The residue that stands out at this site is a loop glutamate, a negative charge right beside a run of hydrophobic side chains. The target is a CENP-V/GFA domain-containing protein from Oomycota (possibly just one domain of it), and the binder is a nanobody. All structures and binding effects here come from computation, so please don't take them as lab results.

Target: MDKTVVSHSGACHCKRVKFEFDAEGDLVAFDCNCSICAMKRNIHTIVPKTAFRLLEGEDVLTTYTFNTHIAKHKFCSVCGVATRFIARINPEAVGITIACIAPGTLNNVVVQTYDGRNLLSTVS

Starting nanobody: QVQLQESGGGLEQAGDSLRLSCAASGLTISRYDMGWFRQAPGKEREFVAYISYSGKRTYYTNSVKGRFTISRDNAKNTVYLQMNSLKPEDTAVYYCARSLTYLFTPEENLYDYWGQGTQVTVSS

Computed backbone of the complex, before any changes:
């Protein structure tokens, strides 16, 4: 049967940015080795955009883009915490910083390695 | 029971075409990214093709690029692999699988449900 979906909440450190997203209570998270993720120590879970909702803080979010400007990394301009990103390889999905998720709905988080550096070198 | 079931395999001549289907029962695949893998005798299972849940993004291993097309019909809860210009090296058991993530991955450990496979044999 399909996995049980719950509504998770999260925020940046100063709480100006607040969001919700729908996913299981058991999350799979990814530790990507691409340069931006490595520098940010960006352990994240991935959901479809339709499962994500920004509740507050659009006015304080800064978006960082680079290279092709398809990937979009969003952080709070006040506290500096990166809360989410849009990955270049799938703009229909949202990556959510695990450390920003309120713990009350989390049953378990399993971290998997994701090889973002070599991703497109073997496929098209 | 939850099941992915591949069908459409068979014996073909080099240069022929074949269409594989992957239907899900007891499991919704329309909200998930999906992949095709194959395993030739005596070899490890290898990535073939990937499709995002919306169908808008696809990825292929280099040896099938231009010859194979992955597609999906979410209303029928089904994923397809159109295999054109078949070669003897395409001989393998073909598996469909449901991704744990919404980012492209060729790594089989990031897929949580697998079909039982369908045999494709291509003679010269």
């Amino acid at each position: 049967m399909d996995k049980t979906v719950v509504s998770h909440s999260g925020a940046c450190h100063c709480k100006r940015v607040k969001f919700e997203f729908d996913a299981e209570g058991d999350l799979v998270a990814f530790d990507c080795n691409c340069s931006i993720c490595a520098m940010k120590r960006n352990i994240h879970t991935i959901v479809p955009k339709t499962a994500f909702r920004l509740l507050e803080g659009e006015d304080v979010l800064t978006t960082y883009t680079f290279n092709t400007h398809i990937a979009k990394h969003k952080f709070c301009s006040v506290c500096g915490v990166a809360t989410r990103f849009i990955a270049r390889i799938n703009p229909e999905a949202v990556g959510i910083t695990i450390a920003c998720i309120a713990p009350g709905t989390l049953n378990n988080v399993v971290v998997q390695t994701y090889d973002g550096r070599n991703l497109l070198s073997t496929v098209s | 029971q939850v099941q992915l079931q591949e069908s459409g395999g068979g014996l073909e001549q080099a240069g022929d075409s074949l269409r594989l289907s992957c239907a899900a029962s007891g499991l919704t695949i329309s909200r998930y990214d999906m992949g095709w893998f194959r395993q030739a005798p005596g070899k490890e299972r290898e990535f073939v093709a990937y499709i995002s849940y919306s169908g808008k993004r696809t990825y292929y291993t280099n040896s099938v690029k231009g010859r194979f097309t992955i597609s999906r019909d979410n209303a029928k809860n089904t994923v397809y692999l159109q295999m054109n210009s078949l070669k003897p090296e395409d001989t393998a058991v073909y598996y469909c699988a449901r991704s744990l993530t919404y980012l492209f991955t060729p790594e089989e450990n990031l897929y949580d449900y697998w079909g039982q496979g369908t045999q494709v044999t291509v003679s010269s």

Numbering runs straight along each chain, with no antibody scheme, making that glutamate Glu92. The binder's CDR2 meets it, while CDR3 covers the target's Phe30, Ile46 and Tyr114. Each mutant is compared with its parent, the best design so far.

## Lys56 to Arg, Thr101 to Ile

Lys56 in CDR2 forms a salt bridge with target Glu92, and Thr101 in CDR3 rests on target Phe30. The way I see it, this pair is a large predicted loss for binding. The mutant has no reliable pose. Extra bulk may be the trouble, but I can't say at which position.

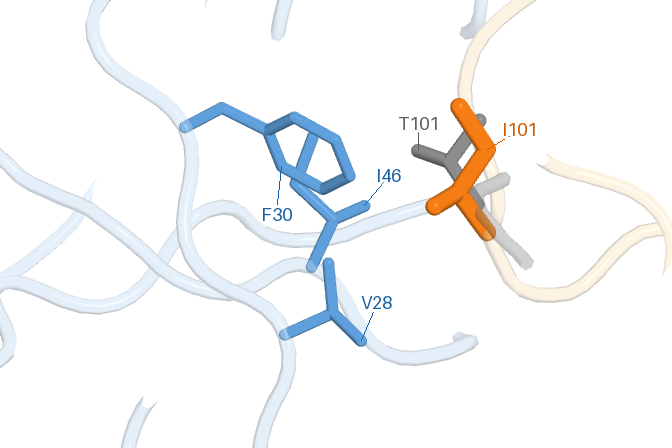
Thr101 to Ile near target Val28, Phe30 and Ile46, with the old side chain gray, the new one orange and the target blue. Dashes in these pictures mark polar contacts in a single prediction; the text counts only contacts that most of the models share.

## Tyr59 to Phe

Tyr59 in CDR2 hydrogen-bonds to the target's Ile89 backbone and touches its Leu120 and Ser124. Bottom line on this swap: improved predicted binding, making it the new parent. Phe59 lies against Ile89, and binder Asn62 loses its bond to the target's Thr122 backbone. Hydrophobic contact seems sufficient here, though the contacts don't really explain the gain.

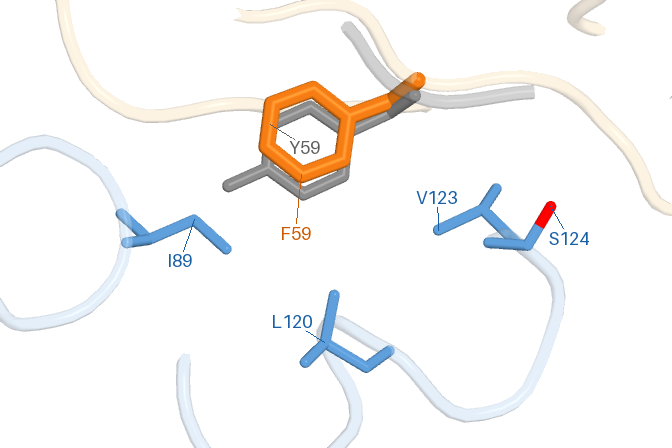
Tyr59 to Phe among target Ile89, Leu120, Val123 and Ser124.

## Arg31 to Asn

Arg31 in CDR1 makes a salt bridge to target Asp2. With Asn in place, the binder appears to match the parent in the model, so the parent stays. Asn31 only grazes target Pro48, while binder Val2 picks up target Met1. A bridge to a chain end is probably flexible and worth little.

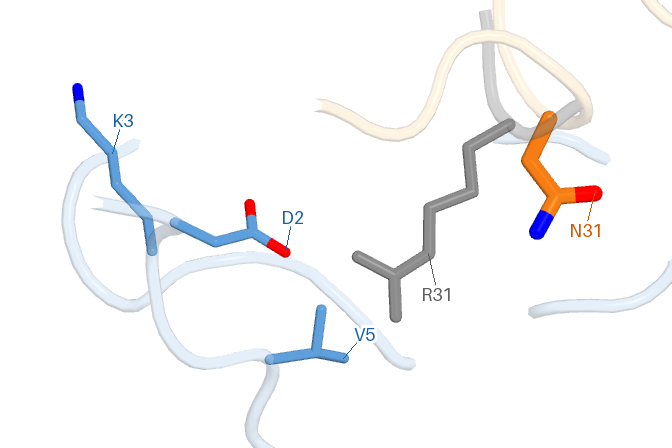
Arg31 to Asn near target Asp2, Lys3 and Val5.

## Tyr53 to Leu, Tyr102 to Arg

Tyr53 in CDR2 touches target Pro48 and Glu92, bonding to the latter's backbone. Tyr102 in CDR3 covers target Ile46, Val47 and Pro48, and its backbone bonds to Asn90. As I read the prediction, this is a heavy loss for binding. No trustworthy pose emerges. Both rings around Pro48 are gone and a charge faces a greasy surface, so either swap could be responsible.

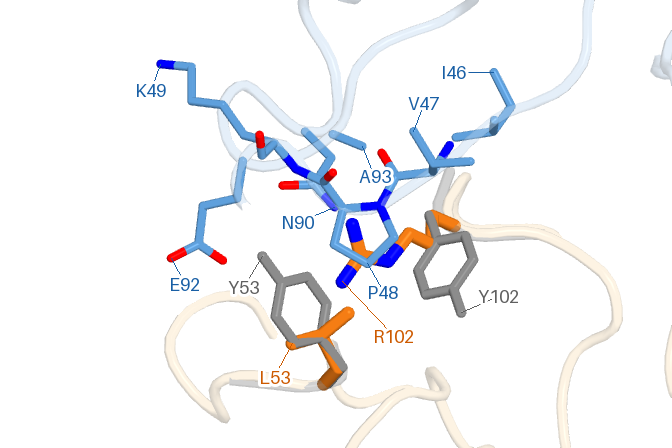
Tyr53 to Leu and Tyr102 to Arg, laid onto the parent's pose near target Ile46, Pro48 and Glu92.

## Thr105 to Ile

Thr105 in CDR3 just brushes target Tyr114. Bottom line: predicted binding is essentially unaffected, and the swap is dropped. Ile105 does settle against Tyr114, but binder Phe104 loses its backbone bond there and its contact with target Leu119, and binder Leu103 leaves target Ala87. It looks like an even trade.

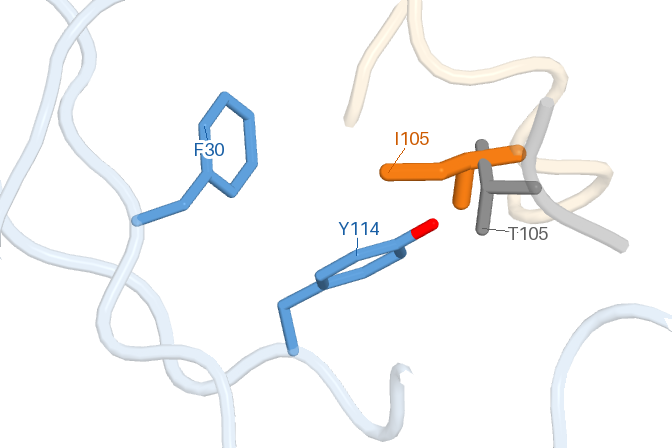
Thr105 to Ile beside target Phe30 and Tyr114.

## Tyr102 to Ser

This swap alone removes the ring covering target Ile46, Val47 and Pro48. With Ser in place, the binder is predicted to underperform the parent. It docks differently, with Ser102 touching target Leu27 and bonding to the backbones of target Glu24 and Val28. I infer that the ring helps anchor the original pose.

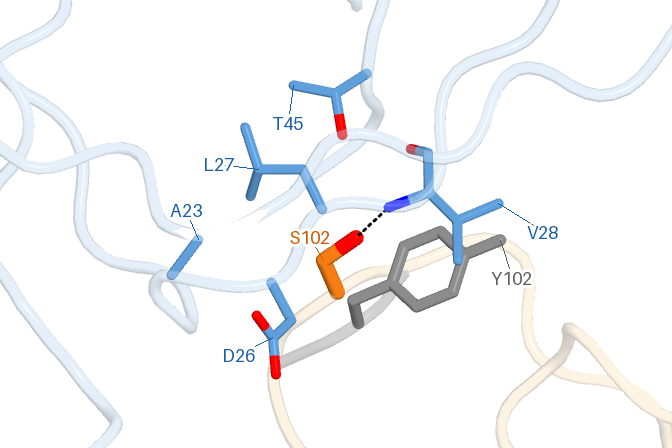
Tyr102 to Ser, with the old binder laid onto the new pose near target Asp26, Leu27 and Val28.

## Phe59 to Tyr, Leu103 to Gly

Phe59 touches target Ile89, and Leu103 in CDR3 sits among target Ile46, Ala87, Ile89 and Tyr114. To my eye, the pair is a modelled loss for binding. Tyr59 regains its bond to the Ile89 backbone, but Gly103 hardly reaches the target. I suspect the emptied hydrophobic space, though undoing the earlier swap may contribute.

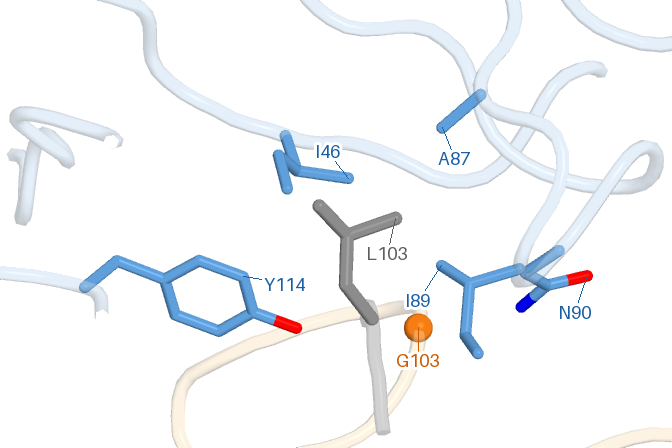
Leu103 to Gly among target Ile46, Ala87, Ile89 and Tyr114.

## Thr58 to Pro, Leu100 to Arg

Thr58 in CDR2 skims target Ser124, and Leu100 in CDR3 skims target Val28 and Phe30. Bottom line on the pair: better predicted binding, and both carry forward. Pro58 remains marginal, while Arg100 leans on Val28. Binder Leu27 and Arg98 now engage target Asp2, the latter through a salt bridge, and binder Pro106 reaches target Leu119. Arginine may suit the nearby target acids Glu24 and Asp26, despite the like charge of Lys3.

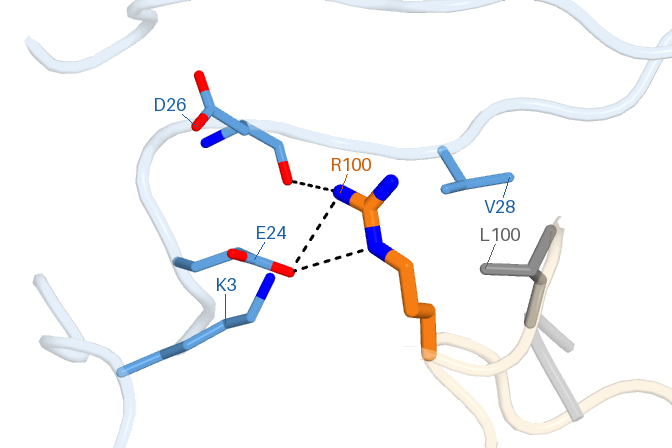
Leu100 to Arg near target Lys3, Glu24, Asp26 and Val28.

## Leu27 to Tyr, Ser52 to Asp

Leu27 in CDR1 touches target Asp2, and Ser52 in CDR2 is just within reach of target Glu92. With both swaps in place, the binder falls short of the parent in the model. Tyr27 keeps the contact and Asp52 bonds to target Asn90, but binder Thr28, Ser54 and Tyr102 lose hydrogen bonds to target Asp2, Glu92 and Asn90, respectively. An acid beside Glu92 is a plausible cause, though it isn't tested alone.

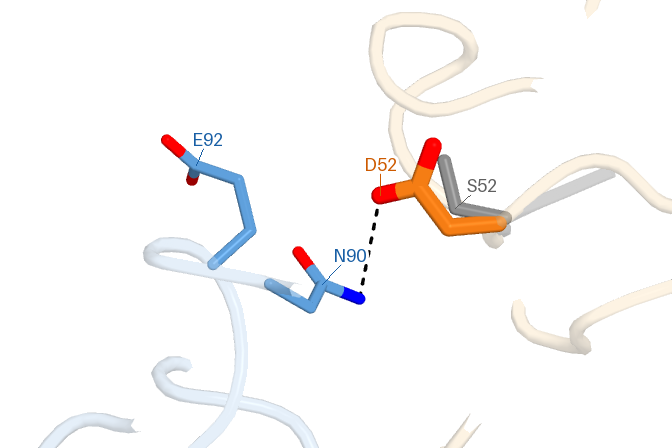
Ser52 to Asp beside target Asn90 and Glu92.

## Pro58 to Thr

Binder Pro58 has only a glancing contact with target Ser124. The way I see it, reverting it is a non-event for predicted binding, so Pro stays. Thr58 is just as peripheral. That points to Arg100 as the source of the earlier pair's gain.

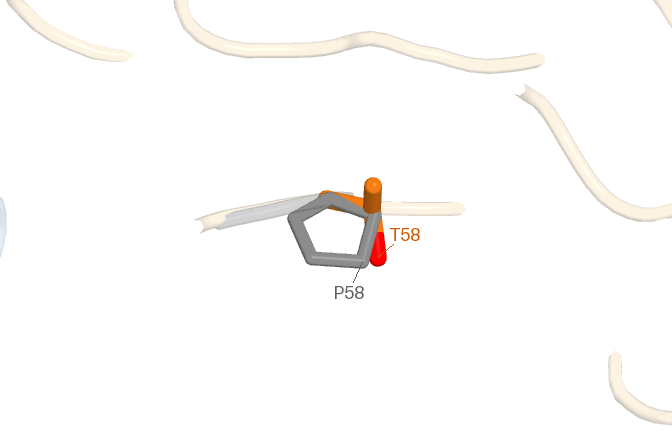
Pro58 to Thr, with no target residue close enough to draw.

## Arg31 to Tyr, Arg100 to Gly

Binder Arg31 now has no consistent partner, while Arg100 lies on target Val28. Bottom line: much poorer predicted binding. The model finds no convincing pose. Glycine removes the Val28 contact and may loosen CDR3, which is my guess since position 31 tolerated Asn, but Tyr31 isn't cleared.

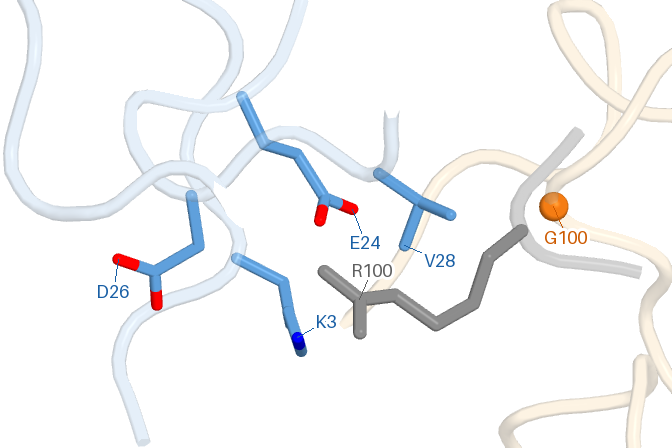
Arg100 to Gly near target Lys3, Glu24, Asp26 and Val28.

## Asp33 to Trp, Tyr53 to Phe

Asp33 in CDR1 grazes target Asn90, and Tyr53 touches target Pro48 and Glu92. With these swaps in place, the binder is predicted to trail the parent badly. Trp33 presses on Asn90, Phe53 keeps only Glu92, and binder Leu27, Thr28 and Arg100 lose contacts with target Asp2 and Val28. The big indole may push the binder out of position, although the missing hydroxyl could matter too.

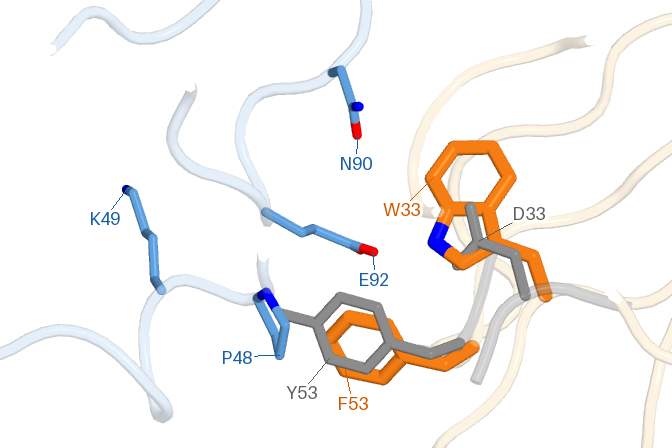
Asp33 to Trp and Tyr53 to Phe near target Pro48, Asn90 and Glu92.

## Arg100 to Tyr, Leu103 to Met

Arg100 rests on target Val28, and Leu103 on target Phe30, Ile89 and Tyr114. I read this pair as a computed loss for binding. Tyr100 keeps Val28, Met103 trades Ile89 for Ile46, and outlying contacts with target Asp2, Lys3 and Ser124 disappear. Either the lost charge or the lost branched shape could be to blame.

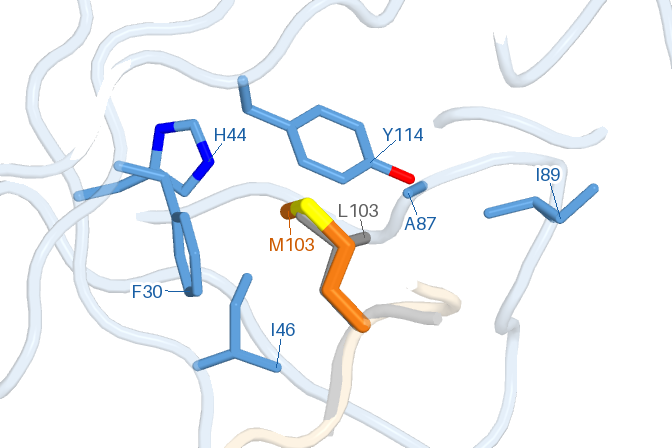
Leu103 to Met among target Phe30, Ile46, Ile89 and Tyr114.

## Lys56 to Ser, Tyr102 to Trp

Binder Lys56 by now only brushes target Glu92, while Tyr102 still covers target Ile46, Val47 and Pro48. Bottom line: improved predicted binding, and this becomes the parent. Ser56 hydrogen-bonds to Glu92, and Trp102 keeps all of the tyrosine's contacts. A short donor and a broader ring both make chemical sense, but this mutant can't separate them.

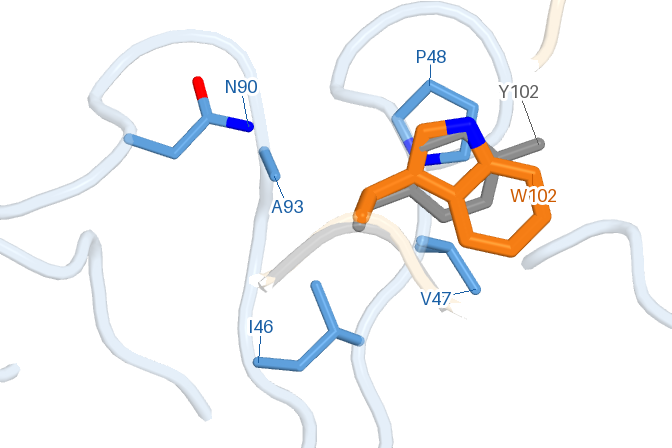
Tyr102 to Trp against target Ile46, Val47, Pro48 and Asn90.

## Trp102 to Tyr

Trp102 spans that same strand, with its backbone bonded to target Asn90. With Tyr back in place, the binder appears to underperform the parent in the model. The partners are unchanged, so I infer that the larger ring covers them better. Trp102 therefore earns some credit, while Ser56's share remains unknown.

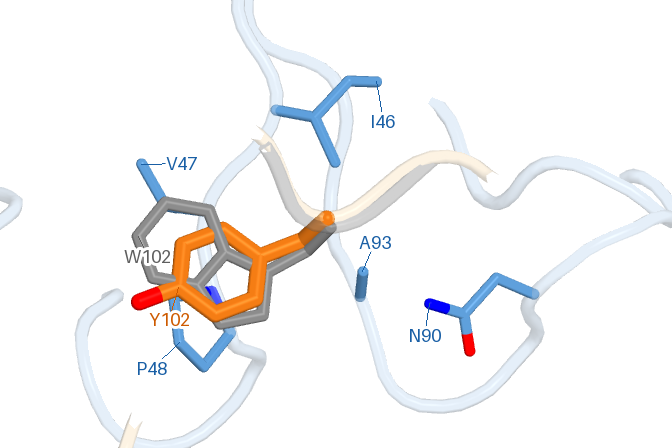
Trp102 to Tyr against target Ile46, Val47, Pro48 and Asn90.

## Ser52 to Ala, Tyr113 to Arg

Ser52 now hydrogen-bonds to target Glu92. Tyr113 in CDR3 bonds to the target's Met1 backbone and lies along its Lys3. The way I see it, this is a predicted loss for binding. Ala52 has no stable partner, Arg113 scarcely reaches target Asp2, and binder Val2 and Leu27 let go of the target's N-terminus. Each swap removes a hydrogen bond, so both may cost something.

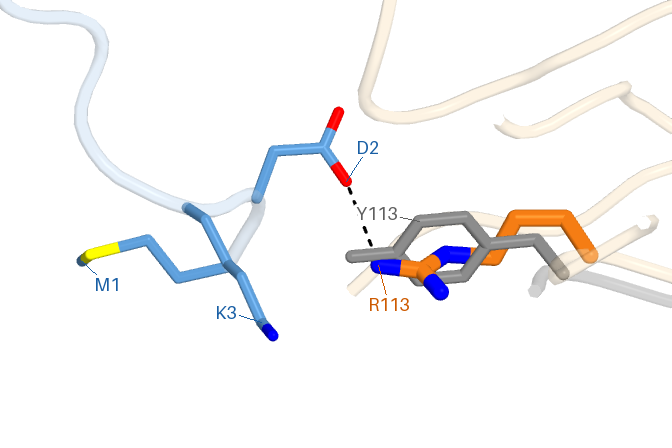
Tyr113 to Arg near target Met1, Asp2 and Lys3.

## Arg57 to Lys, Phe59 to Ile

Arg57 in CDR2 bonds to the target's Ile89 backbone and touches its Pro91. Phe59 contacts target Ile89, Leu120 and Ser124. Bottom line: predicted binding is about the same, and the parent stays. Lys57 makes only faint contact, while Ile59 meets target Ile89 and Val123. This edge seems forgiving, unless the swaps offset each other.

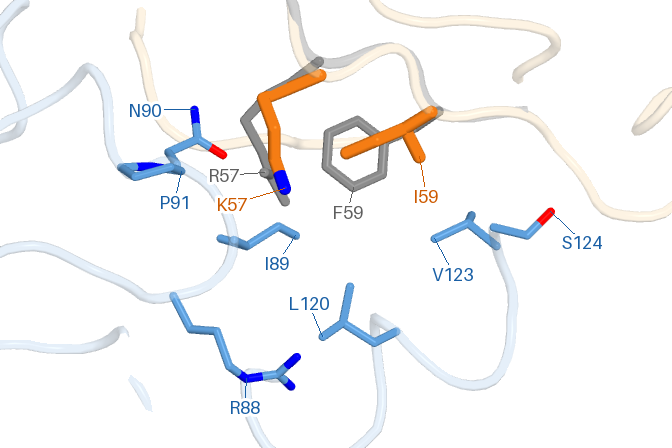
Arg57 to Lys and Phe59 to Ile near target Ile89, Pro91, Leu120 and Val123.

## Ser52 to Thr, Phe59 to Tyr

Ser52 donates its bond to target Glu92, and Phe59 lies against target Ile89, Leu120 and Ser124. With both swaps in place, the binder is predicted to match the parent, which is retained. Thr52 loses its bond, while Tyr59 keeps the ring's contacts and adds a bond to the Ile89 backbone. These may cancel, or Phe's earlier advantage may depend on context.

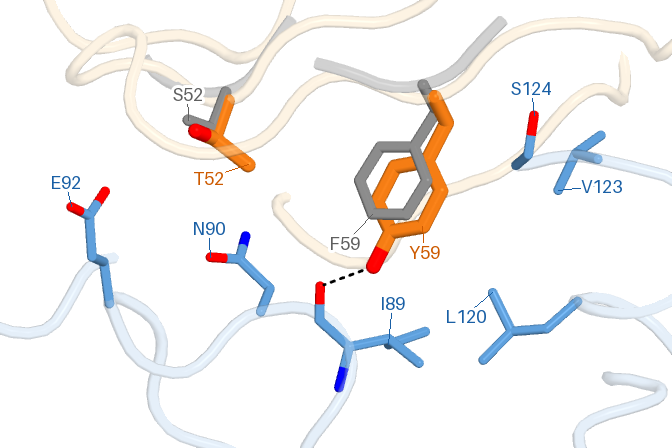
Ser52 to Thr and Phe59 to Tyr near target Ile89, Asn90, Glu92 and Leu120.

## What the target wants

The best design overall carries Ser56, Pro58, Phe59, Arg100 and Trp102. It is predicted to bind far better than the starting nanobody, with a confidently modelled interface.

Final nanobody: QVQLQESGGGLEQAGDSLRLSCAASGLTISRYDMGWFRQAPGKEREFVAYISYSGSRPFYTNSVKGRFTISRDNAKNTVYLQMNSLKPEDTAVYYCARSRTWLFTPEENLYDYWGQGTQVTVSS

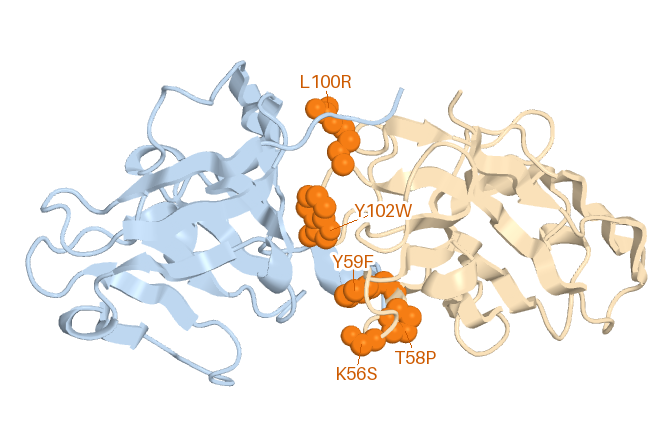
The final complex, with the target pale blue, the binder pale orange and side chains that differ from the start as orange spheres.

The predictions favor a hydrophobic CDR3. The clearest preference is a large aromatic at binder position 102, Trp over Tyr, covering target Ile46 to Pro48. Binder Leu103 and Phe104 cover the surface around target Ile89 and Tyr114, and Arg100 suits the charged rim by target Val28.

In CDR2, the favored design surrounds target Glu92 with hydroxyls from Ser52, Tyr53, Ser54 and Ser56, though none is tested alone. Binder position 59 takes a ring or branched hydrophobe against target Ile89. Positions 31, 58 and 105 tolerate the single swaps tried.

Going by the predictions, avoid a small residue at binder position 102. On the weaker evidence of paired swaps, also be wary of Arg at 102, Gly at 100 or 103, Asp at 52, Trp at 33, and replacing Tyr53, Thr101 or Tyr113.